# Binding the helical face of Treponema TfoX

An arginine stands out at this site on competence protein TfoX, from an unclassified Treponema. Its charged side chain rises beside a nonpolar patch of leucine, isoleucine, valine and alanine, bordered by loops that carry a glutamate on one side and a phenylalanine on the other.

Target sequence: MTSVRDLANIGSVVAAELESVGIETAEELRALGSVRAGIVLKANHFHVCASKLYGLEGAIRGVRWHDIPEDERRRLRRELEGFGGDSQG

Starting minibinder, 75 residues: NEIEEIARALESGEIKSPEEFRAALRRFYEAVKRGAGPSTREARKILTKFMIRFADFLGDEDMERIYRLIRRLLN

This is the structural model for those sequences.
Amino acid sequence: MTSVRDLANIGSVVAAELESVGIETAEELRALGSVRAGIVLKANHFHVCASKLYGLEGAIRGVRWHDIPEDERRRLRRELEGFGGDSQG
Amino acid sequence: NEIEEIARALESGEIKSPEEFRAALRRFYEAVKRGAGPSTREARKILTKFMIRFADFLGDEDMERIYRLIRRLLN
Repeated sequence: MTSVRDLANIGSVVAAELESVGIETAEELRALGSVRAGIVLKANHFHVCASKLYGLEGAIRGVRWHDIPEDERRRLRRELEGFGGDSQG
Repeated sequence: NEIEEIARALESGEIKSPEEFRAALRRFYEAVKRGAGPSTREARKILTKFMIRFADFLGDEDMERIYRLIRRLLN
């Protein structure tokens, strides 16, 4: 069992945010997925920019987020932005 | 209490279908609306554990319900 704190691409600020909302382990983050983890963070009033979203996905895959294909990054962004946006669409 | 009973049902494997999950979520939602159960911080964490446990069952409508519930617990 690996803490989210120990994942590459996850800095201490993001790790603390994940823990505060109940996402504590790599297994939990992976089961939920980057987009839904982002939704949970947004629901708890944390800001989720594109780079944070990509960091979550990179941590899940075990790769640097820059190595995630561009089309997949765009899909992740669209999925998160299309769900529960706080303001402008 | 009622929220703890629902959490135990989710962990025990008693919920085996999307319909049973939605019923449990509805019961949880109603309990939270009445102010029954743990602190709002703990309630939000329990909702997150539901999402993790049943990620394969959750559709967009279920996610929207959970999103709105968490937001209400902060307000």

The binder lays helices 3 and 4 across the patch, and the backbone of the loop between them hydrogen-bonds to that arginine, the target's Arg36. All structures and binding outcomes here are computed, and none is measured. Each round applies its swaps to the incumbent, the best design so far.

## Round 1: E64L/R71S

On binder helix 4, Glu64 rests against target Phe83, while Arg71 meets target Ala43 and hydrogen-bonds to His45 and the Lys42 backbone. The variant scores below the starting design. Leu64 adds contact with target Ile39, but Ser71 only grazes Ala43, so the lost hydrogen bonds may outweigh the gain.

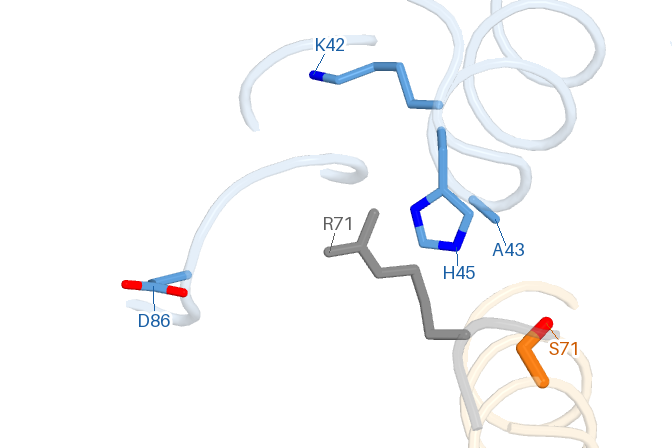
R71S near target Lys42, Ala43 and His45, with the old side chain gray, the new one orange and target residues blue. Only one of the repeated predictions is pictured each time, with dashes for its possible hydrogen bonds; the text counts only contacts that most of the models share.

## Round 2: R44N/I52Y/Y67Q

Binder Arg44 hydrogen-bonds to target Asn44, Ile52 lies against target Glu28 and Leu32, and Tyr67 spans target Ile39, Lys42, Ala43 and Phe83. Predicted binding is far weaker, and no reliable complex emerges. Crowding at 52 and loss of the ring at 67 are both plausible causes.

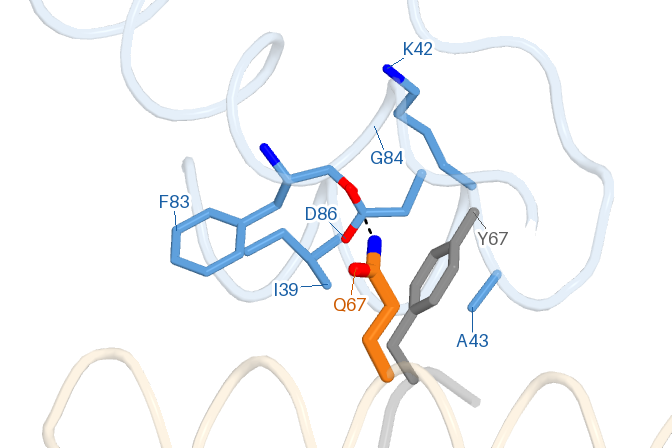
Y67Q beside target Ile39, Lys42, Ala43 and Phe83.

## Round 3: K45R/M51E/R71Q

On helix 3, Lys45 touches target Gly22 and Met51 covers target Leu32 and Val40. Arg71 bonds to target Lys42 and His45. This design scores far below the incumbent and cannot be placed with confidence. Burying a carboxylate in the nonpolar patch is probably costly, though the other swaps may contribute.

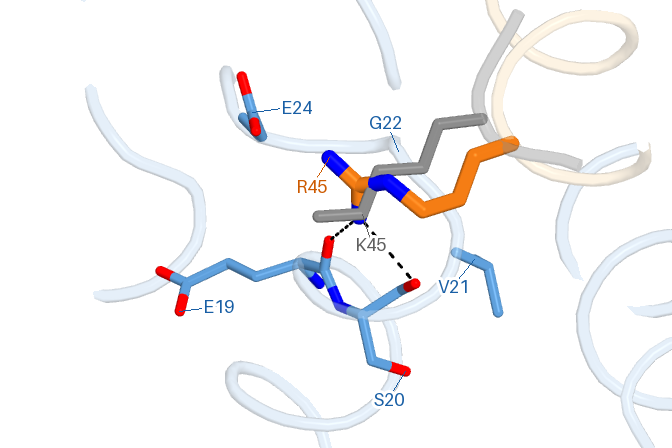
K45R near target Ser20, Val21 and Gly22.

## Round 4: R44K/M51Y

Both swaps fall on helix 3, where Arg44 bonds to target Asn44 and Met51 sits over target Leu32 and Val40. Predicted binding is weaker. The replacements keep those partners, but binder Tyr67 loses target Phe83. A rigid ring at 51 may seat the helices less well than flexible methionine.

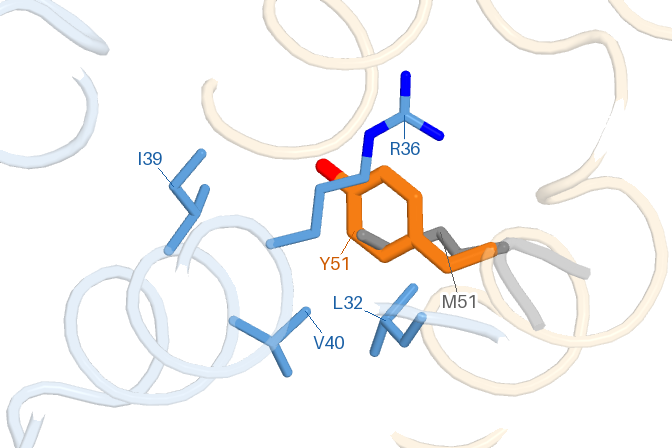
M51Y with target Leu32, Arg36, Ile39 and Val40.

## Round 5: T48N/Y67F/L74N

Binder Thr48 nestles against target Val21, Gly22 and Ile23, hydrogen-bonding to the Val21 backbone. Tyr67 covers the target around Ile39 and Ala43, and Leu74 meets target Asn44 and His45. The result scores far below the incumbent, with no dependable pose. Asparagine may fit poorly at either position, and the effect of removing the tyrosine hydroxyl cannot be separated out.

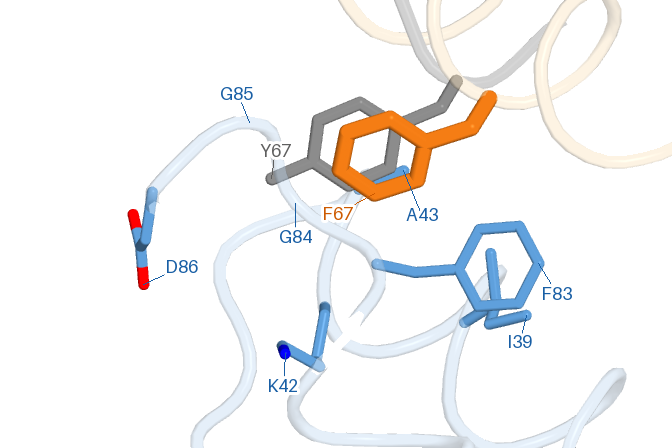
Y67F among target Ile39, Ala43, Phe83 and Asp86.

## Round 6: R41D/E64P

Binder Arg41 brushes target Ser20, and Glu64 leans on target Phe83. The pair gives weaker predicted binding. Asp41 has no lasting contact, and although Pro64 still meets Phe83, binder Tyr67 no longer does. Proline may distort helix 4.

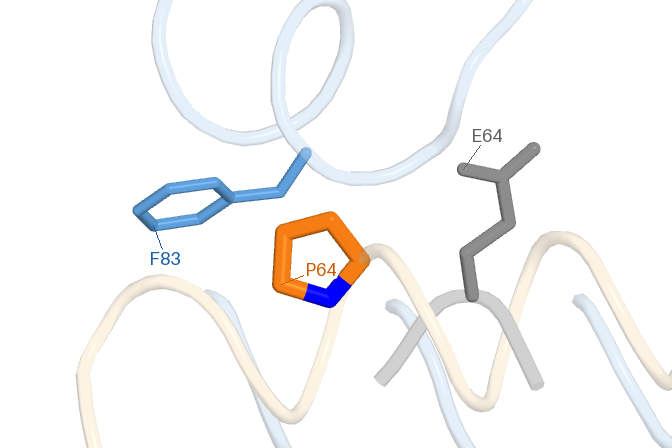
E64P next to target Phe83.

## Round 7: T48I/Y67N

These swaps replace Thr48, bonded to the target's Val21 backbone, and Tyr67, whose ring lies among target Ile39, Ala43 and Phe83. Predicted binding is much weaker, leaving the binder's position uncertain. Isoleucine has no hydroxyl and asparagine cannot cover what a ring does, so either could be responsible.

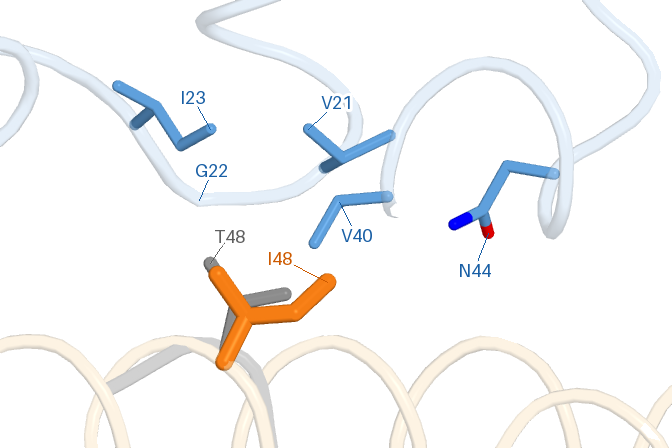
T48I near target Val21, Gly22, Ile23 and Val40.

## Round 8: A55P/L74M

In the binder's connecting loop, Ala55 bonds through its backbone to target Arg36, while Leu74, late in helix 4, touches target Asn44 and His45. The variant scores above the starting design and becomes the incumbent. Both positions keep their contacts, binder Leu58 now also rests against Arg36, and Thr48 shifts its packing toward target Val40. Proline may steady the loop, or methionine may fit the rim better.

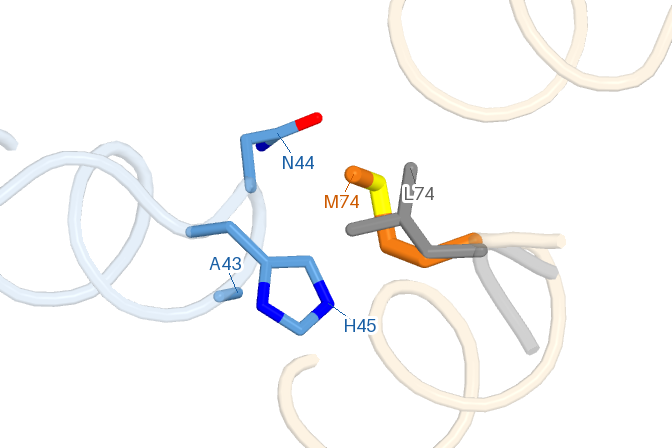
L74M beside target Ala43, Asn44 and His45.

## Round 9: A7R/R71S

Ala7, on binder helix 1, lies outside the interface, whereas Arg71 touches target Ala43 and bonds to the Lys42 backbone. Predicted binding comes out weaker. Ser71 only skims target Ala43 and His45, and binder Met74 loses target Asn44. Since Arg7 makes no steady contact and round 1 went the same way, R71S is the likelier cause.

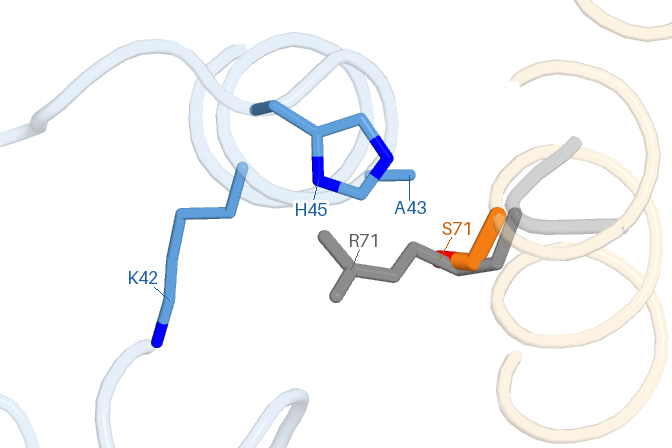
R71S with target Lys42, Ala43 and His45.

## Round 10: Y29D/K45I/L58V

Tyr29, on binder helix 2, has no regular target partner. Lys45 runs along target Ser20 to Gly22, and Leu58 holds target Arg36. Predicted binding is essentially unchanged, so the incumbent stays. Ile45 still meets target Val21 and Gly22, and Val58 preserves the Arg36 contacts, which may explain the tolerance.

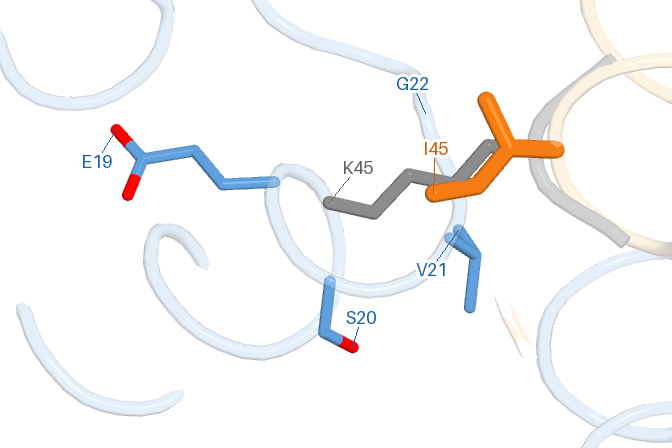
K45I alongside target Ser20, Val21 and Gly22.

## Round 11: Y29D/L58V/M63L

The swaps at noncontacting Tyr29 and at Leu58, next to target Arg36, recur with one at Met63, which sits among target Arg36, Ile39 and Phe83. Predicted binding is stronger, and all three are carried forward. Val58 and Leu63 keep the same partners, binder Met51 gains Arg36, and Lys49 loses its salt bridge to target Glu24. Comparison with round 10 points to a snugger fit for leucine at 63, although retaining Lys45 could also matter.

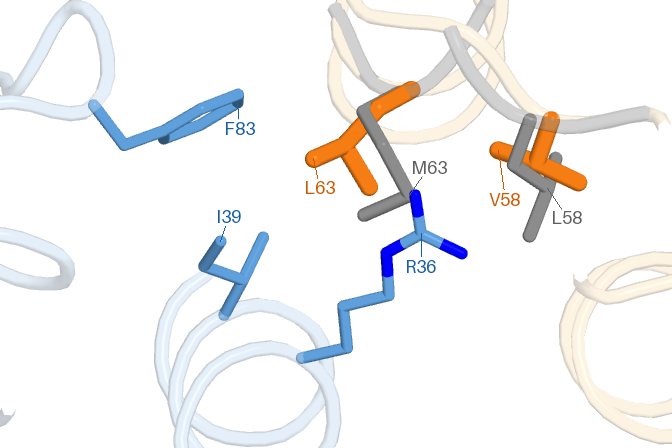
M63L and L58V around target Arg36, Ile39 and Phe83.

## Round 12: I52R/I70L/M74S

Binder Ile52 contacts target Glu28 and Leu32, Ile70 covers target Ala43, and Met74 meets target Asn44 and His45. The combination scores far below the incumbent. With no trustworthy pose, the reason is a guess: charge at 52 and a small polar residue at 74 may undo nonpolar packing at both ends of the interface.

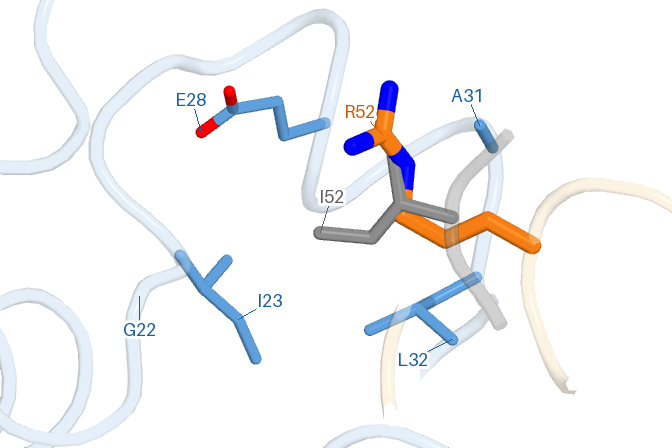
I52R near target Ile23, Glu28 and Leu32.

## Round 13: R41L/L63P/R71A

Binder Arg41 grazes target Ser20, Leu63 fits among target Arg36, Ile39 and Phe83, and Arg71 bonds to the target's Lys42 backbone. Far weaker predicted binding follows, with no settled arrangement. Proline probably disrupts helix 4, and alanine cannot replace the arginine's hydrogen bond.

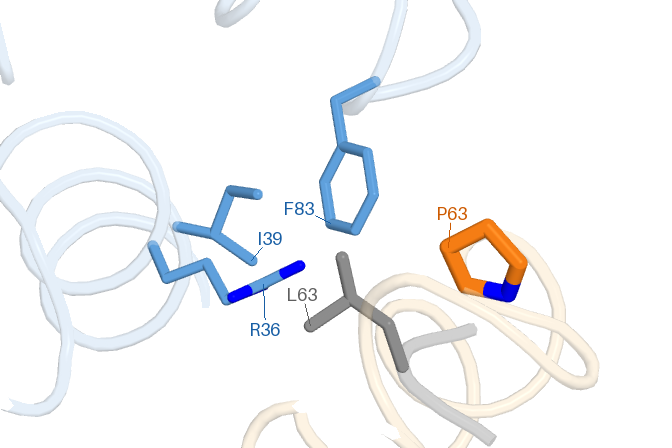
L63P among target Arg36, Ile39 and Phe83.

## Round 14: P55A/V58L/L63M

Binder Pro55, Val58 and Leu63, all touching target Arg36, return to their starting identities. This version scores below the incumbent. The backbone hydrogen bonds survive, but binder residues 51 and 58 stop packing against Arg36, which suggests that enclosing the arginine matters. Regaining the salt bridge from Lys49 to target Glu24 does not compensate.

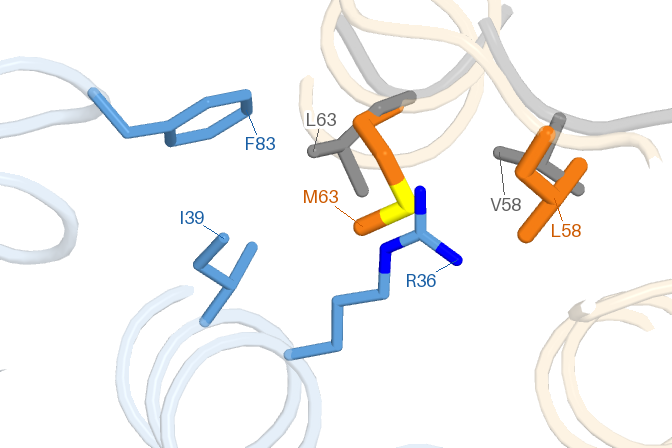
L63M and V58L with target Arg36, Ile39 and Phe83.

## Round 15: E64I/N75Q

Binder Glu64 now only brushes target Phe83, and the terminal Asn75 has no steady partner. Scoring above the incumbent, this variant takes its place. Ile64 lies against target Phe83 and Gly85 while Gln75 stays free, so added nonpolar contact is a plausible but unconfirmed reason.

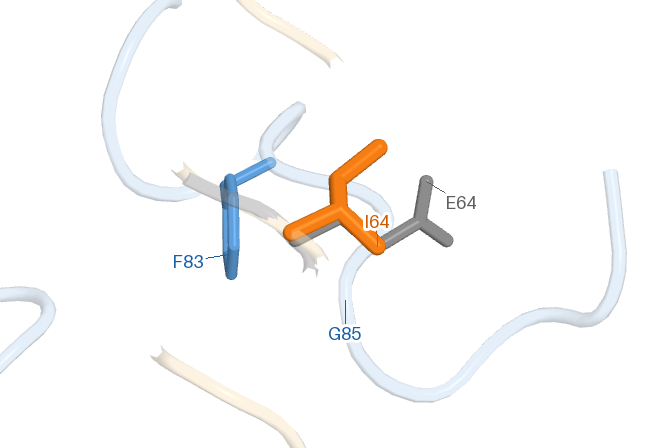
E64I beside target Phe83 and Gly85.

## Round 16: R44Q/Y67W/R68H

Each replaced binder residue makes a hydrogen bond: Arg44 to target Asn44, Tyr67 now to target Asp86, and Arg68 to the target's Gly85 backbone. Predicted binding is weaker. Gln44 bonds to the target's Val21 backbone instead, Trp67 covers the patch without bonding to Asp86, and His68 loses contact. The lost links to that loop may outweigh new hydrogen bonds elsewhere.

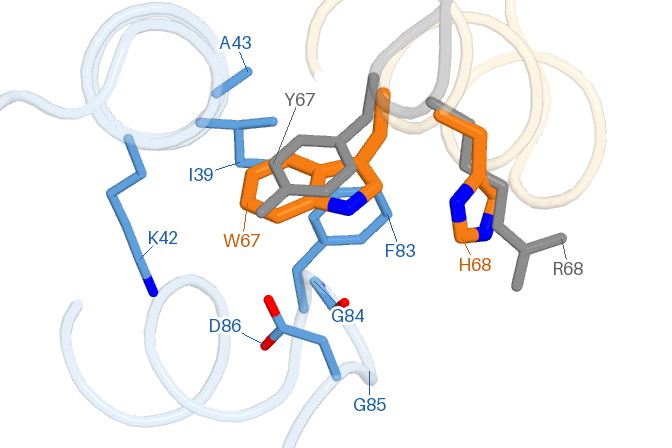
Y67W and R68H near target Ile39, Phe83, Gly85 and Asp86.

## Round 17: V58D/I70N

Binder Val58 flanks target Arg36, and Ile70 sits on target Ala43. The design scores far below the incumbent, and its placement is unreliable. Although aspartate could in principle pair with the arginine, both swaps put polar groups where nonpolar contact seems preferred.

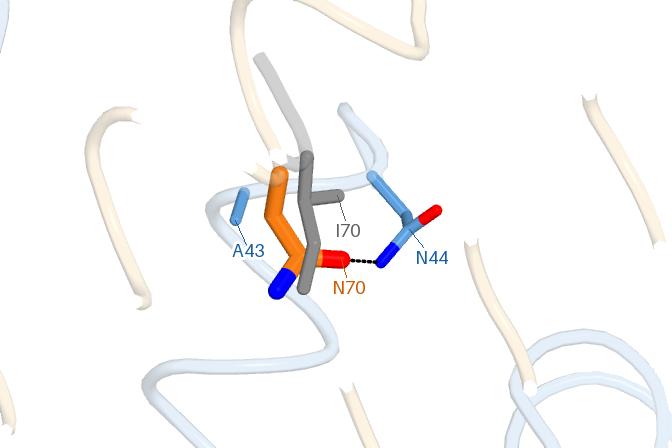
I70N next to target Ala43 and Asn44.

## Round 18: G35N/A36P/I64A

Gly35 and Ala36 occupy a binder loop outside the interface, while Ile64 touches target Phe83 and Gly85. Predicted binding is stronger, making this the incumbent. Asn35 and Pro36 make no lasting contact and Ala64 merely grazes Phe83, so the contacts do not explain the gain. A stiffer loop might help, and bulk at 64 appears dispensable.

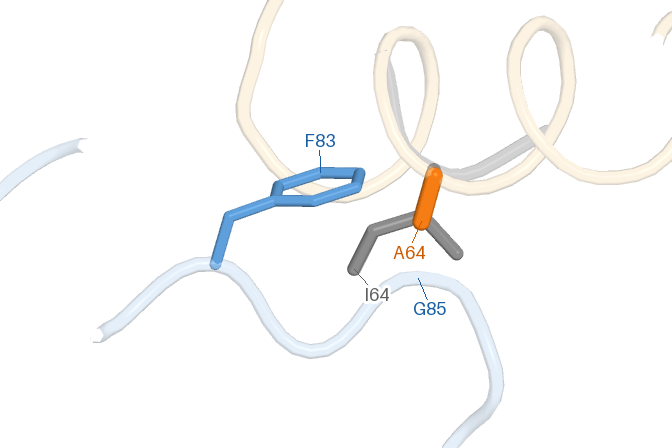
I64A with target Phe83 and Gly85.

## Round 19: I52M/R68N

Binder Ile52 rests against target Glu28 and Leu32, and Arg68 at this point has no steady partner. The variant scores below the incumbent. Met52 additionally reaches target Ile23, but binder Lys49 loses its bond to the target's Gly22 backbone and its salt bridge to Glu28. The longer side chain may displace the lysine, while Asn68 remains out of contact.

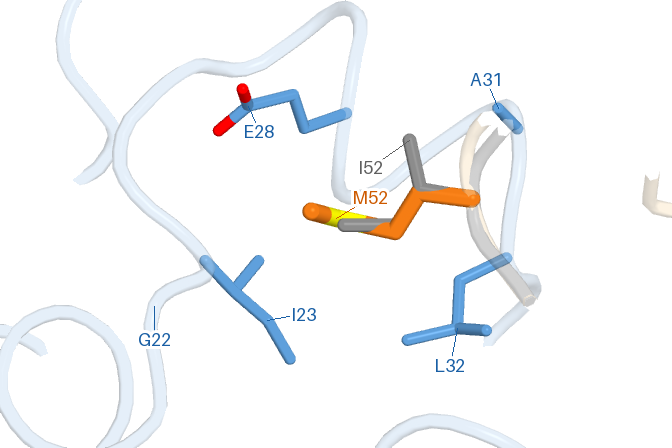
I52M among target Gly22, Ile23, Glu28 and Leu32.

## The final design

The round 18 design is the best overall, carrying Y29D/G35N/A36P/A55P/L58V/M63L/E64A/L74M/N75Q. It scores far above the start, with a confidently predicted interface.

Final sequence: NEIEEIARALESGEIKSPEEFRAALRRFDEAVKRNPGPSTREARKILTKFMIRFPDFVGDEDLARIYRLIRRLMQ

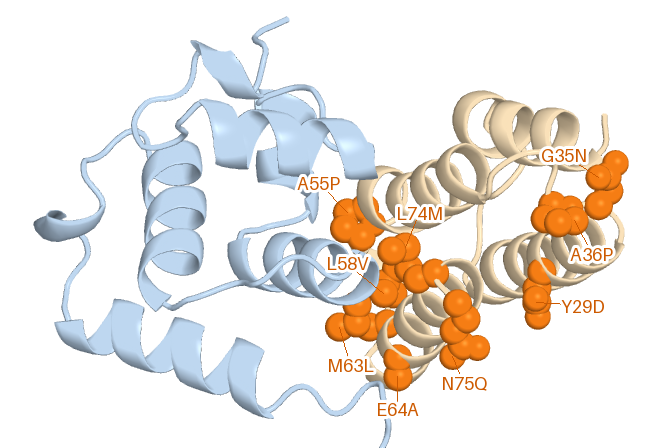
The final complex, with the target pale blue, the binder pale orange and side chains that differ from the start as orange spheres.

## What this target wants

The predictions favor a binder that encloses target Arg36, with backbone hydrogen bonds from Pro55 and Val58 and nonpolar contact from Met51, Val58 and Leu63. They also favor aliphatic side chains across the adjoining surface: Met51 and Ile52 over target Leu32, Ile70 on target Ala43, and Met74 by target Asn44 and His45. Tyrosine suits binder position 67, covering target Ile39, Ala43 and Phe83 while bonding to Asp86.

Around the rim, the preferred side chains are polar and of matching reach: Thr48 for the target's Val21 backbone, Lys49 for target Gly22 and Glu28, Arg44 for target Asn44, and Arg71 for target His45 or Lys42. Binder positions 45 and 64 appear more permissive.

The predictions argue against charged or small polar residues at the nonpolar positions, rings at 51 or 52, a shorter side chain at 71, replacing Thr48 or Tyr67, and proline in helix 4. Because every round combines swaps, these preferences for single positions remain inferences.